# Substitutions in an antibody Fv against a Desulfovibrio TNase-like protein

The starting design is an antibody Fv that sits across a mostly helical surface of a TNase-like domain-containing protein from Desulfovibrio. All structures and effects described here are computed predictions, untested by experiment.

Target sequence: MSGTPSKDRYGRTLARLVLPQGSNVAEILVSEGYAMVYWHADVPRRIFENLLELQRDAVKGRVGMWQVVDIISKRSDTYVGNRKSKRLFTFMCDGSGQISAKNRIEFRNVEQAFDMGFAPARHCRIWPDQ

Starting design: VH: EVQLVESGGGLVQPKGSLKLSCAASGFLFRYYIMNWVRQAPGKGLEWVARIQSEFHNYVTYYADSVKDRFTISRDDSQSMLYLQMNNLKTEDTAMYYCVRAPIYYWGQGTSVTVSS VL: DIQMTQSPASLSASVGETVTITCRASGNINGRLAWFQQKQGKSPQLLVYNANYLADGVPSRFSGSGSGTQYSLKINSLQPEDFGSYYCQHNYTNKWTFGGGTKLEIK

Folding the sequences together gives this model.
Amino acid sequence: MSGTPSKDRYGRTLARLVLPQGSNVAEILVSEGYAMVYWHADVPRRIFENLLELQRDAVKGRVGMWQVVDIISKRSDTYVGNRKSKRLFTFMCDGSGQISAKNRIEFRNVEQAFDMGFAPARHCRIWPDQ
Amino acid sequence: EVQLVESGGGLVQPKGSLKLSCAASGFLFRYYIMNWVRQAPGKGLEWVARIQSEFHNYVTYYADSVKDRFTISRDDSQSMLYLQMNNLKTEDTAMYYCVRAPIYYWGQGTSVTVSS
Amino acid sequence: DIQMTQSPASLSASVGETVTITCRASGNINGRLAWFQQKQGKSPQLLVYNANYLADGVPSRFSGSGSGTQYSLKINSLQPEDFGSYYCQHNYTNKWTFGGGTKLEIK
Repeated sequence: MSGTPSKDRYGRTLARLVLPQGSNVAEILVSEGYAMVYWHADVPRRIFENLLELQRDAVKGRVGMWQVVDIISKRSDTYVGNRKSKRLFTFMCDGSGQISAKNRIEFRNVEQAFDMGFAPARHCRIWPDQ
Repeated sequence: EVQLVESGGGLVQPKGSLKLSCAASGFLFRYYIMNWVRQAPGKGLEWVARIQSEFHNYVTYYADSVKDRFTISRDDSQSMLYLQMNNLKTEDTAMYYCVRAPIYYWGQGTSVTVSS
Repeated sequence: DIQMTQSPASLSASVGETVTITCRASGNINGRLAWFQQKQGKSPQLLVYNANYLADGVPSRFSGSGSGTQYSLKINSLQPEDFGSYYCQHNYTNKWTFGGGTKLEIK
């Protein structure tokens, strides 16, 4: 049985966990909803896109930590992203106003942001309290 | 693109056996839950069986109507899903679909007819 | 097992009309409900997942709603391509159950 995702060290980037010999721990963790995809310039685009595909299906299936999407989706938040960093903010969050016009993107809902590969900025309280 | 292609259907006599296959492509098959769903001629959809991924120990579930007669299995190295059907009954006559979960891609189906 | 009761079993309507199909679960399925469309001789295709989310590529004239045990699929301004069969399905447990289906025919 999968548990509730941790917001500490466990809910962040997994790209560095690729095992040698073709095994991919990141793919396992993302597909099970134990971790989210976190874009970084050092990650090859093909690897990021493969992980994002797994994440999209996990989100739609409400697998693991993604069960919280139903809770988040009941909020009346506005979501803003930075195209360059792939970071997600609420409209009222510190840093949302510092996004340059060319990098600014607004989302209809949080699921759209996750679908496009955005992940919450550390300083934004997007995840619900458990 | 995601594709699921069923095969192995055909005409079989009651109490006979048949093994269906589903070839998967366009996605990382080993991480997905796989299902069989059937549809008798002119009837609705009926779920048949489910098999979890390797990371949930391939746990299987069956509809009561097929339990102990059907066995679902998979080969992740070949991206194949299987349904072994034993002790077939005329009630098992249907189009059989391979269905991916979560976000339901369906194959085109393979037809099974159980008739004397 | 959770049973799904779908109604009506058949429905005749004209292009341009709005129709609603309903689905009732015998127990709470907590929004874990999907709607499928099946055209004659074809495989089912996903329309709605998790009660009210449209699958990719599905026209906005389709909408799903409901919670608990009661769910609906609404089709606004019917088009010729919308005629066919519709099924609800829960995935709240590891054993799926489908509704009995609704055949939507052109009047």

Residues are numbered sequentially along each chain, not by an antibody scheme. Heavy Leu28, Tyr31 and Tyr32 gather around target Leu54, heavy Phe55 rests on target Ile28, and heavy Arg100 pairs with target Asp57. The light chain covers target Lys60 and Arg62 and reaches target Asp70, Ser73 and Glu111.

## 1. Heavy Pro102→Tyr, light Tyr49→Trp

With heavy Pro102→Tyr and light Tyr49→Trp, the variant is predicted to bind much more weakly than the starting design, which remains the incumbent. The CDR-H3 proline lies against target Gly61, while the framework tyrosine touches target Lys60 and hydrogen-bonds to target Glu111. Larger rings may crowd these sites, but the variant cannot be placed reliably on the target.

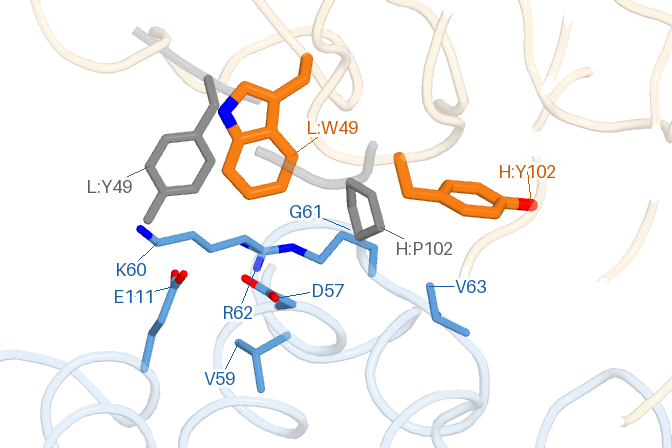
Heavy Pro102→Tyr and light Tyr49→Trp, with old side chains in gray, new ones in orange and target residues, including Lys60, Gly61 and Glu111, in blue. Each close-up shows one of several predicted models, with close polar atoms joined by dashes; the text follows the consensus of the predictions, so the two can differ.

## 2. Heavy Tyr32→Gln, heavy Arg100→Ile

Combining heavy Tyr32→Gln with heavy Arg100→Ile is expected to hurt greatly. Both original residues engage target Asp57, the tyrosine through a hydrogen bond and the arginine through a salt bridge. The new binding geometry is uncertain, but removing a positive partner from this carboxylate is a plausible cost.

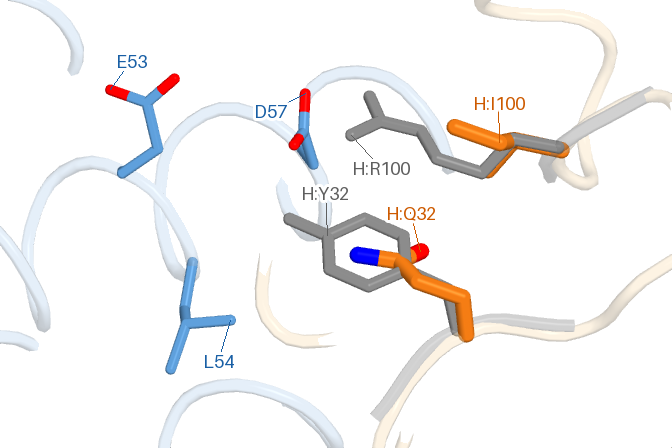
Heavy Tyr32→Gln and Arg100→Ile, laid onto the incumbent's pose beside target Glu53, Leu54 and Asp57.

## 3. Heavy Ser53→Phe, light Tyr49→Phe

The variant carrying heavy Ser53→Phe and light Tyr49→Phe is predicted to bind more weakly. The CDR-H2 serine only grazes target Glu32, whereas the tyrosine makes a hydrogen bond to target Glu111 that phenylalanine cannot supply. Without a dependable structure, the missing hydroxyl and the added CDR-H2 bulk both remain possible causes.

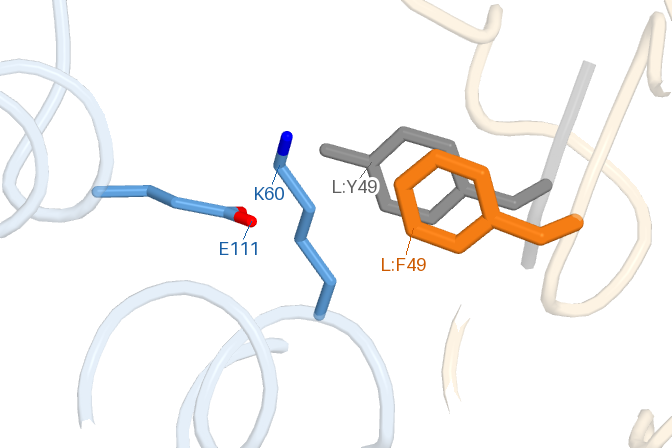
Light Tyr49→Phe with target Lys60 and Glu111.

## 4. Heavy Tyr31→Lys, light Tyr53→Arg

Much weaker binding is predicted for heavy Tyr31→Lys with light Tyr53→Arg. The heavy-chain tyrosine hydrogen-bonds to target Glu27 and lies against target Ile28, Ser31 and Leu54. The light-chain tyrosine bonds to target Ser73 and touches target Glu111. The variant's placement is unresolved, but nearby acids do not appear sufficient to favor this exchange of rings for flexible cations.

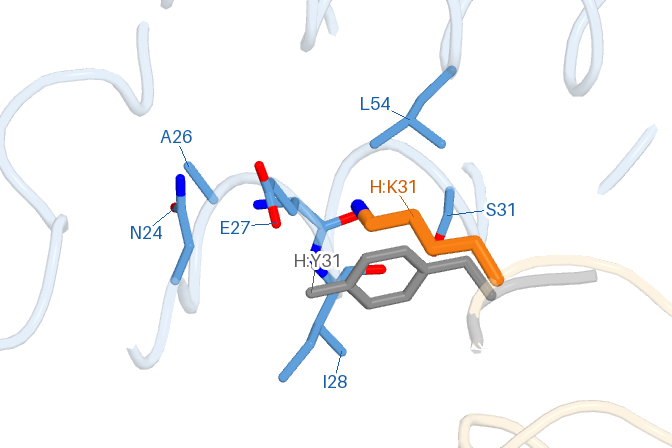
Heavy Tyr31→Lys, overlaid on the incumbent's pose near target Glu27, Ile28 and Leu54.

## 5. Heavy Leu28→Ile, light Tyr53→Trp

Heavy Leu28→Ile and light Tyr53→Trp together are expected to hurt severely. Isoleucine moves the branch point of a side chain that meets target Leu54, and tryptophan lacks the hydroxyl available to target Ser73. Either change might spoil the fit, though no trustworthy arrangement emerges to show which.

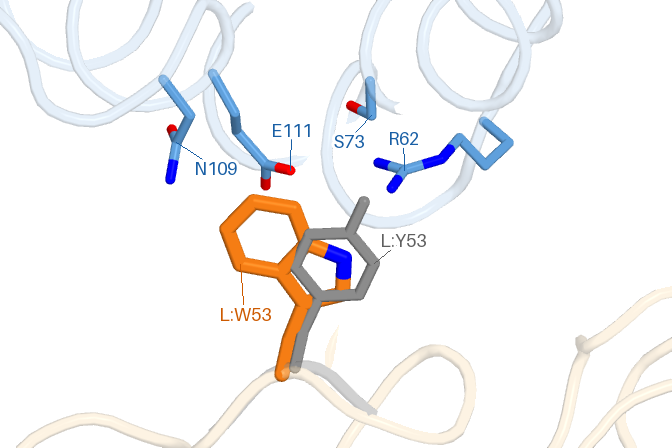
Light Tyr53→Trp, superimposed on the incumbent's pose near target Arg62, Ser73 and Glu111.

## 6. Heavy Arg30→Ser, heavy Tyr32→Lys

With heavy Arg30→Ser and Tyr32→Lys in CDR-H1, the variant is predicted to bind more tightly and becomes the incumbent. Heavy position 30 makes no lasting target contact before or after. Where the tyrosine touches target Leu54 and hydrogen-bonds to target Asp57, the lysine forms salt bridges with target Glu53 and Asp57, a helical turn apart.

Heavy Leu28 gains contact with target Asn50 and Glu53, including a backbone hydrogen bond to the latter, while heavy Tyr31 and His56 lose some packing. Charge pairing is a likely reason for the gain, although the substitutions are not tested separately.

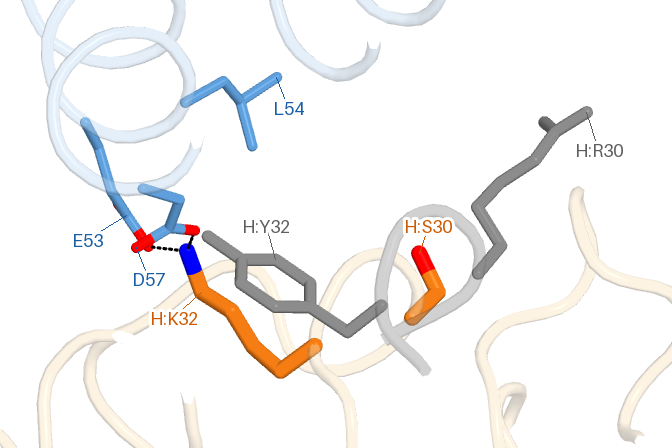
Heavy Tyr32→Lys and Arg30→Ser with target Glu53, Leu54 and Asp57.

## 7. Heavy Tyr31→Val

Heavy Tyr31→Val is expected to make little difference, and the incumbent stands. Valine touches target Ser31 but gives up the hydrogen bond to target Glu27 and the contact with target Leu54. Heavy Leu28 shifts from target Asn50 and Glu53 to Glu27, and heavy Phe55 picks up target Glu32 and Tyr34. These rearrangements may offset the losses.

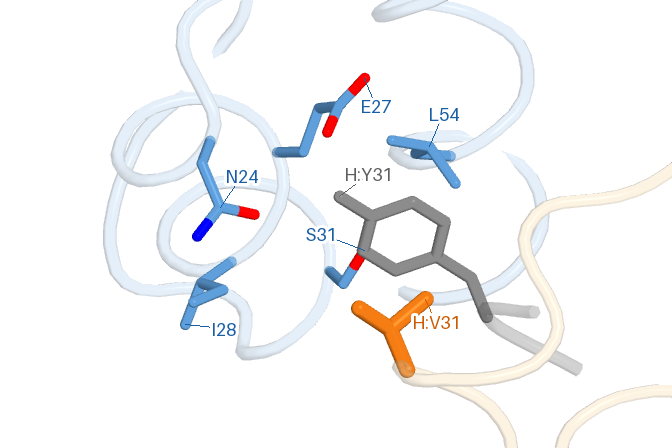
Heavy Tyr31→Val among target Glu27, Ile28, Ser31 and Leu54.

## 8. Heavy Pro102→Arg

The substitution heavy Pro102→Arg is expected to help and is carried forward. In the incumbent, the proline rests against target Asp57. Arginine keeps that contact, adds a salt bridge to it and reaches target Gly61. Heavy Arg100 also regains its bridge to target Asp57 as heavy Lys32 relinquishes its own, and heavy Phe55 meets target Glu32. A long, positive side chain appears to suit this acidic patch.

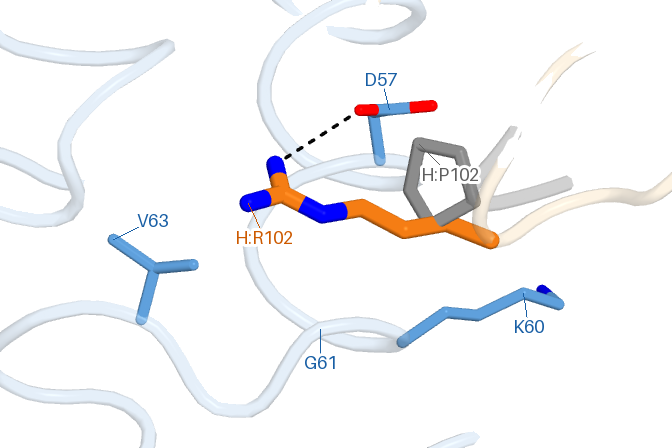
Heavy Pro102→Arg near target Asp57, Lys60 and Gly61.

## 9. Heavy Ile103→Met

With heavy Ile103→Met in CDR-H3, the Fv is predicted to bind much more weakly. Isoleucine only brushes target Arg56, Asp57 and Lys60, whereas methionine settles against that lysine. The contacts do not explain so large a loss.

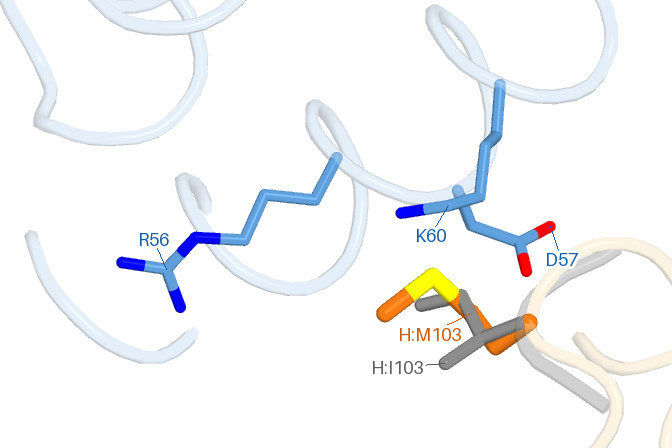
Heavy Ile103→Met beside target Arg56, Asp57 and Lys60.

## 10. Heavy Leu28→Ala, heavy Phe55→Leu

Pairing heavy Leu28→Ala with heavy Phe55→Leu is expected to hurt greatly. The original leucine spans target Asn50, Glu53 and Leu54, and the phenylalanine covers target Ile28 and Glu32. Both replacements are smaller, so lost nonpolar packing is a reasonable inference, although the variant's own contacts are uncertain.

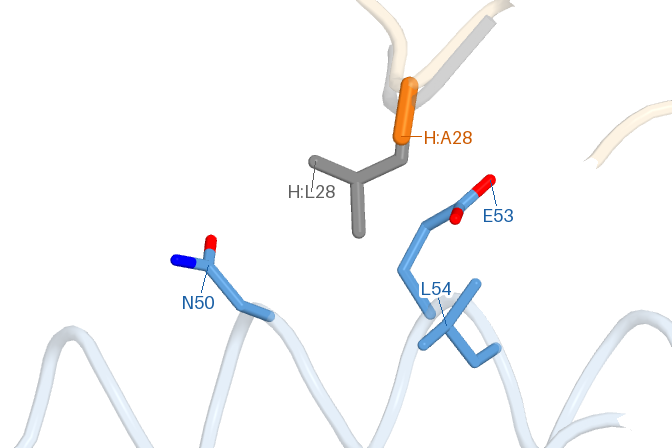
Heavy Leu28→Ala with target Asn50, Glu53 and Leu54.

## 11. Light Arg32→Tyr, light Asn50→Asp

Light Arg32→Tyr in CDR-L1 and light Asn50→Asp in CDR-L2 give a variant predicted to bind far more weakly. In the incumbent, these residues hydrogen-bond to the backbone of target Gly61 and Lys60, respectively. Aspartate cannot replace asparagine as a donor, and tyrosine differs from arginine in reach and charge. Those bonds may therefore fail, but the modelled complex is too uncertain to confirm it.

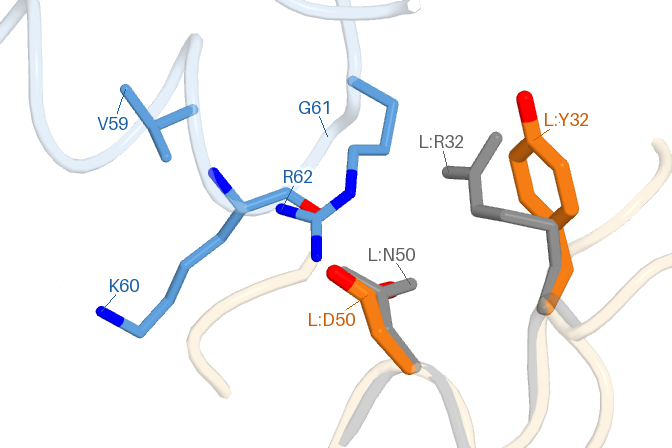
Light Arg32→Tyr and Asn50→Asp, laid onto the incumbent's pose near target Lys60, Gly61 and Arg62.

## 12. Heavy Lys32→Tyr, light Asn91→Asp

The reversion heavy Lys32→Tyr, combined with light Asn91→Asp, is expected to hurt severely. It removes the lysine's salt bridge to target Glu53, while the CDR-L3 asparagine has no persistent target contact to lose. No reliable binding mode emerges. The result fits a preference for lysine at heavy position 32, though the added negative charge could also contribute.

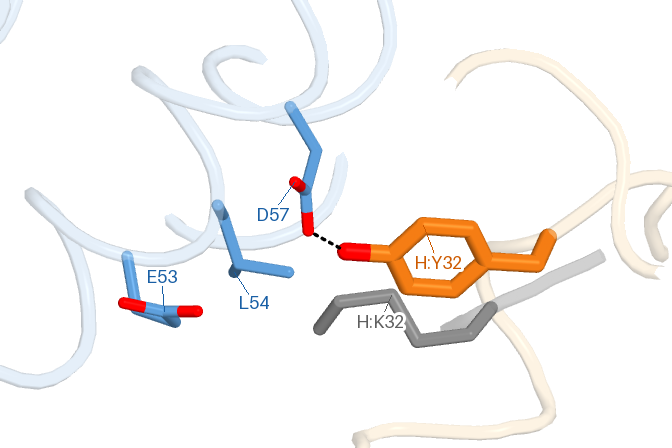
Heavy Lys32→Tyr beside target Glu53, Leu54 and Asp57.

## 13. Heavy Tyr31→His

For heavy Tyr31→His, the prediction is much weaker binding. Tyrosine hydrogen-bonds to target Glu27 and lies against target Leu54, while the histidine's contacts cannot be established. Because valine gives up those interactions at little cost in an earlier incumbent, their loss alone is an unconvincing explanation. The site may prefer a more hydrophobic side chain than histidine.

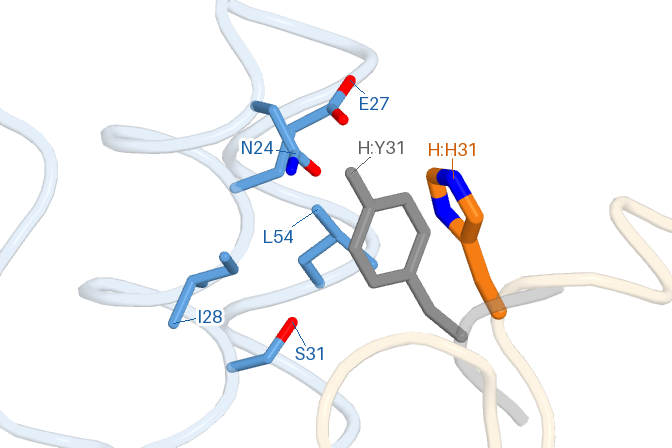
Heavy Tyr31→His among target Asn24, Glu27, Ile28 and Leu54.

## 14. Heavy Ser53→Asn, heavy Phe55→Ile

The CDR-H2 variant with heavy Ser53→Asn and Phe55→Ile is predicted to bind more tightly and replaces the incumbent. Neither residue at heavy position 53 consistently touches the target, and isoleucine meets target Ile28 and Glu32 just as phenylalanine does. Elsewhere, heavy Tyr31 gains a hydrogen bond to target Asn24, and heavy Arg102 loses its salt bridge to target Asp57. The loop may sit more comfortably, but the contacts single out neither substitution.

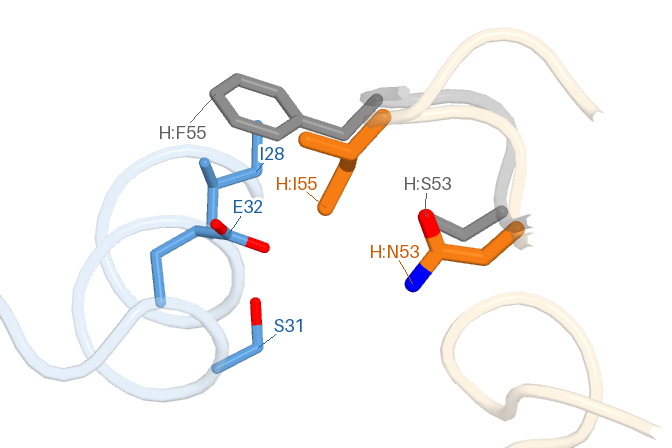
Heavy Phe55→Ile and Ser53→Asn with target Ile28, Ser31 and Glu32.

## 15. Heavy Leu28→Lys, heavy Arg100→Trp

Heavy Leu28→Lys with heavy Arg100→Trp is expected to hurt greatly. Lysine introduces a charge where leucine meets target Leu54, and tryptophan cannot maintain the salt bridge to target Asp57. Either could be responsible, and the variant's position on the target remains unclear.

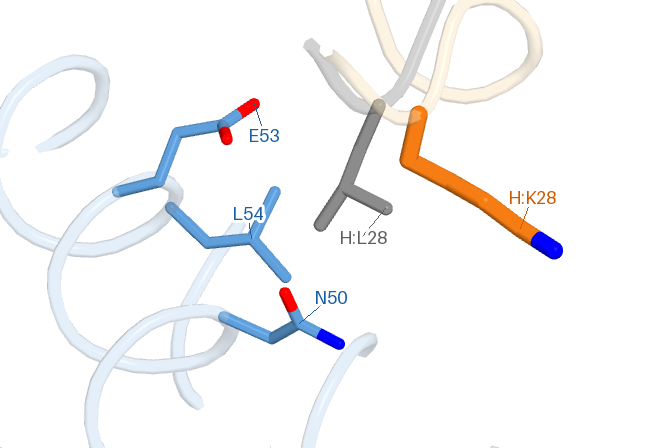
Heavy Leu28→Lys, overlaid on the incumbent's pose beside target Asn50, Glu53 and Leu54.

## The resulting design and the target's preferences

Variant 14 is the best design overall and is predicted to bind much more tightly than the start. It carries heavy Arg30→Ser, Tyr32→Lys, Ser53→Asn, Phe55→Ile and Pro102→Arg, with the light chain unchanged.

Final design: VH: EVQLVESGGGLVQPKGSLKLSCAASGFLFSYKIMNWVRQAPGKGLEWVARIQNEIHNYVTYYADSVKDRFTISRDDSQSMLYLQMNNLKTEDTAMYYCVRARIYYWGQGTSVTVSS VL: DIQMTQSPASLSASVGETVTITCRASGNINGRLAWFQQKQGKSPQLLVYNANYLADGVPSRFSGSGSGTQYSLKINSLQPEDFGSYYCQHNYTNKWTFGGGTKLEIK

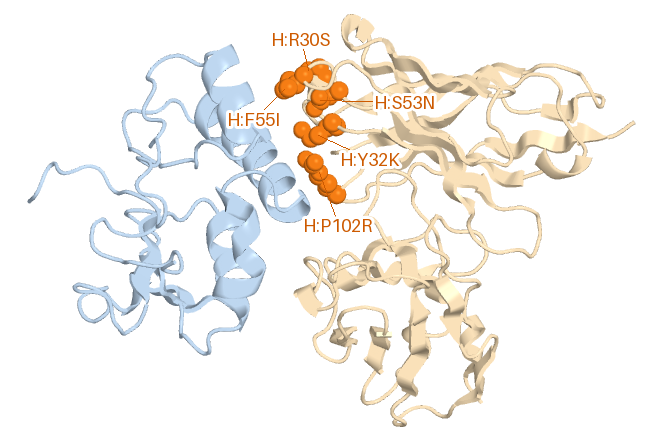
The final complex, with the target in pale blue, the binder in pale orange and side chains that differ from the start as orange spheres.

The predictions favor long, positive side chains facing target Glu53 and Asp57: heavy Lys32 and Arg100 supply salt bridges, with heavy Arg102 lying alongside. They also favor nonpolar packing from heavy Leu28 on target Leu54 and heavy Ile55 on target Ile28. Heavy position 31 accommodates tyrosine or valine, and heavy His56 hydrogen-bonds to target Glu32. In the light chain, they favor retaining polar partners: Arg32 for target Asp70, Tyr49 for target Glu111, Asn50 for the backbone of target Lys60, and Tyr53 for target Asp70 and Ser73.

The clearest predicted liabilities are histidine at heavy position 31 and methionine at heavy position 103. Replacing heavy Leu28, heavy Arg100 or those light-chain partners also looks unfavorable, although that evidence comes entirely from paired substitutions.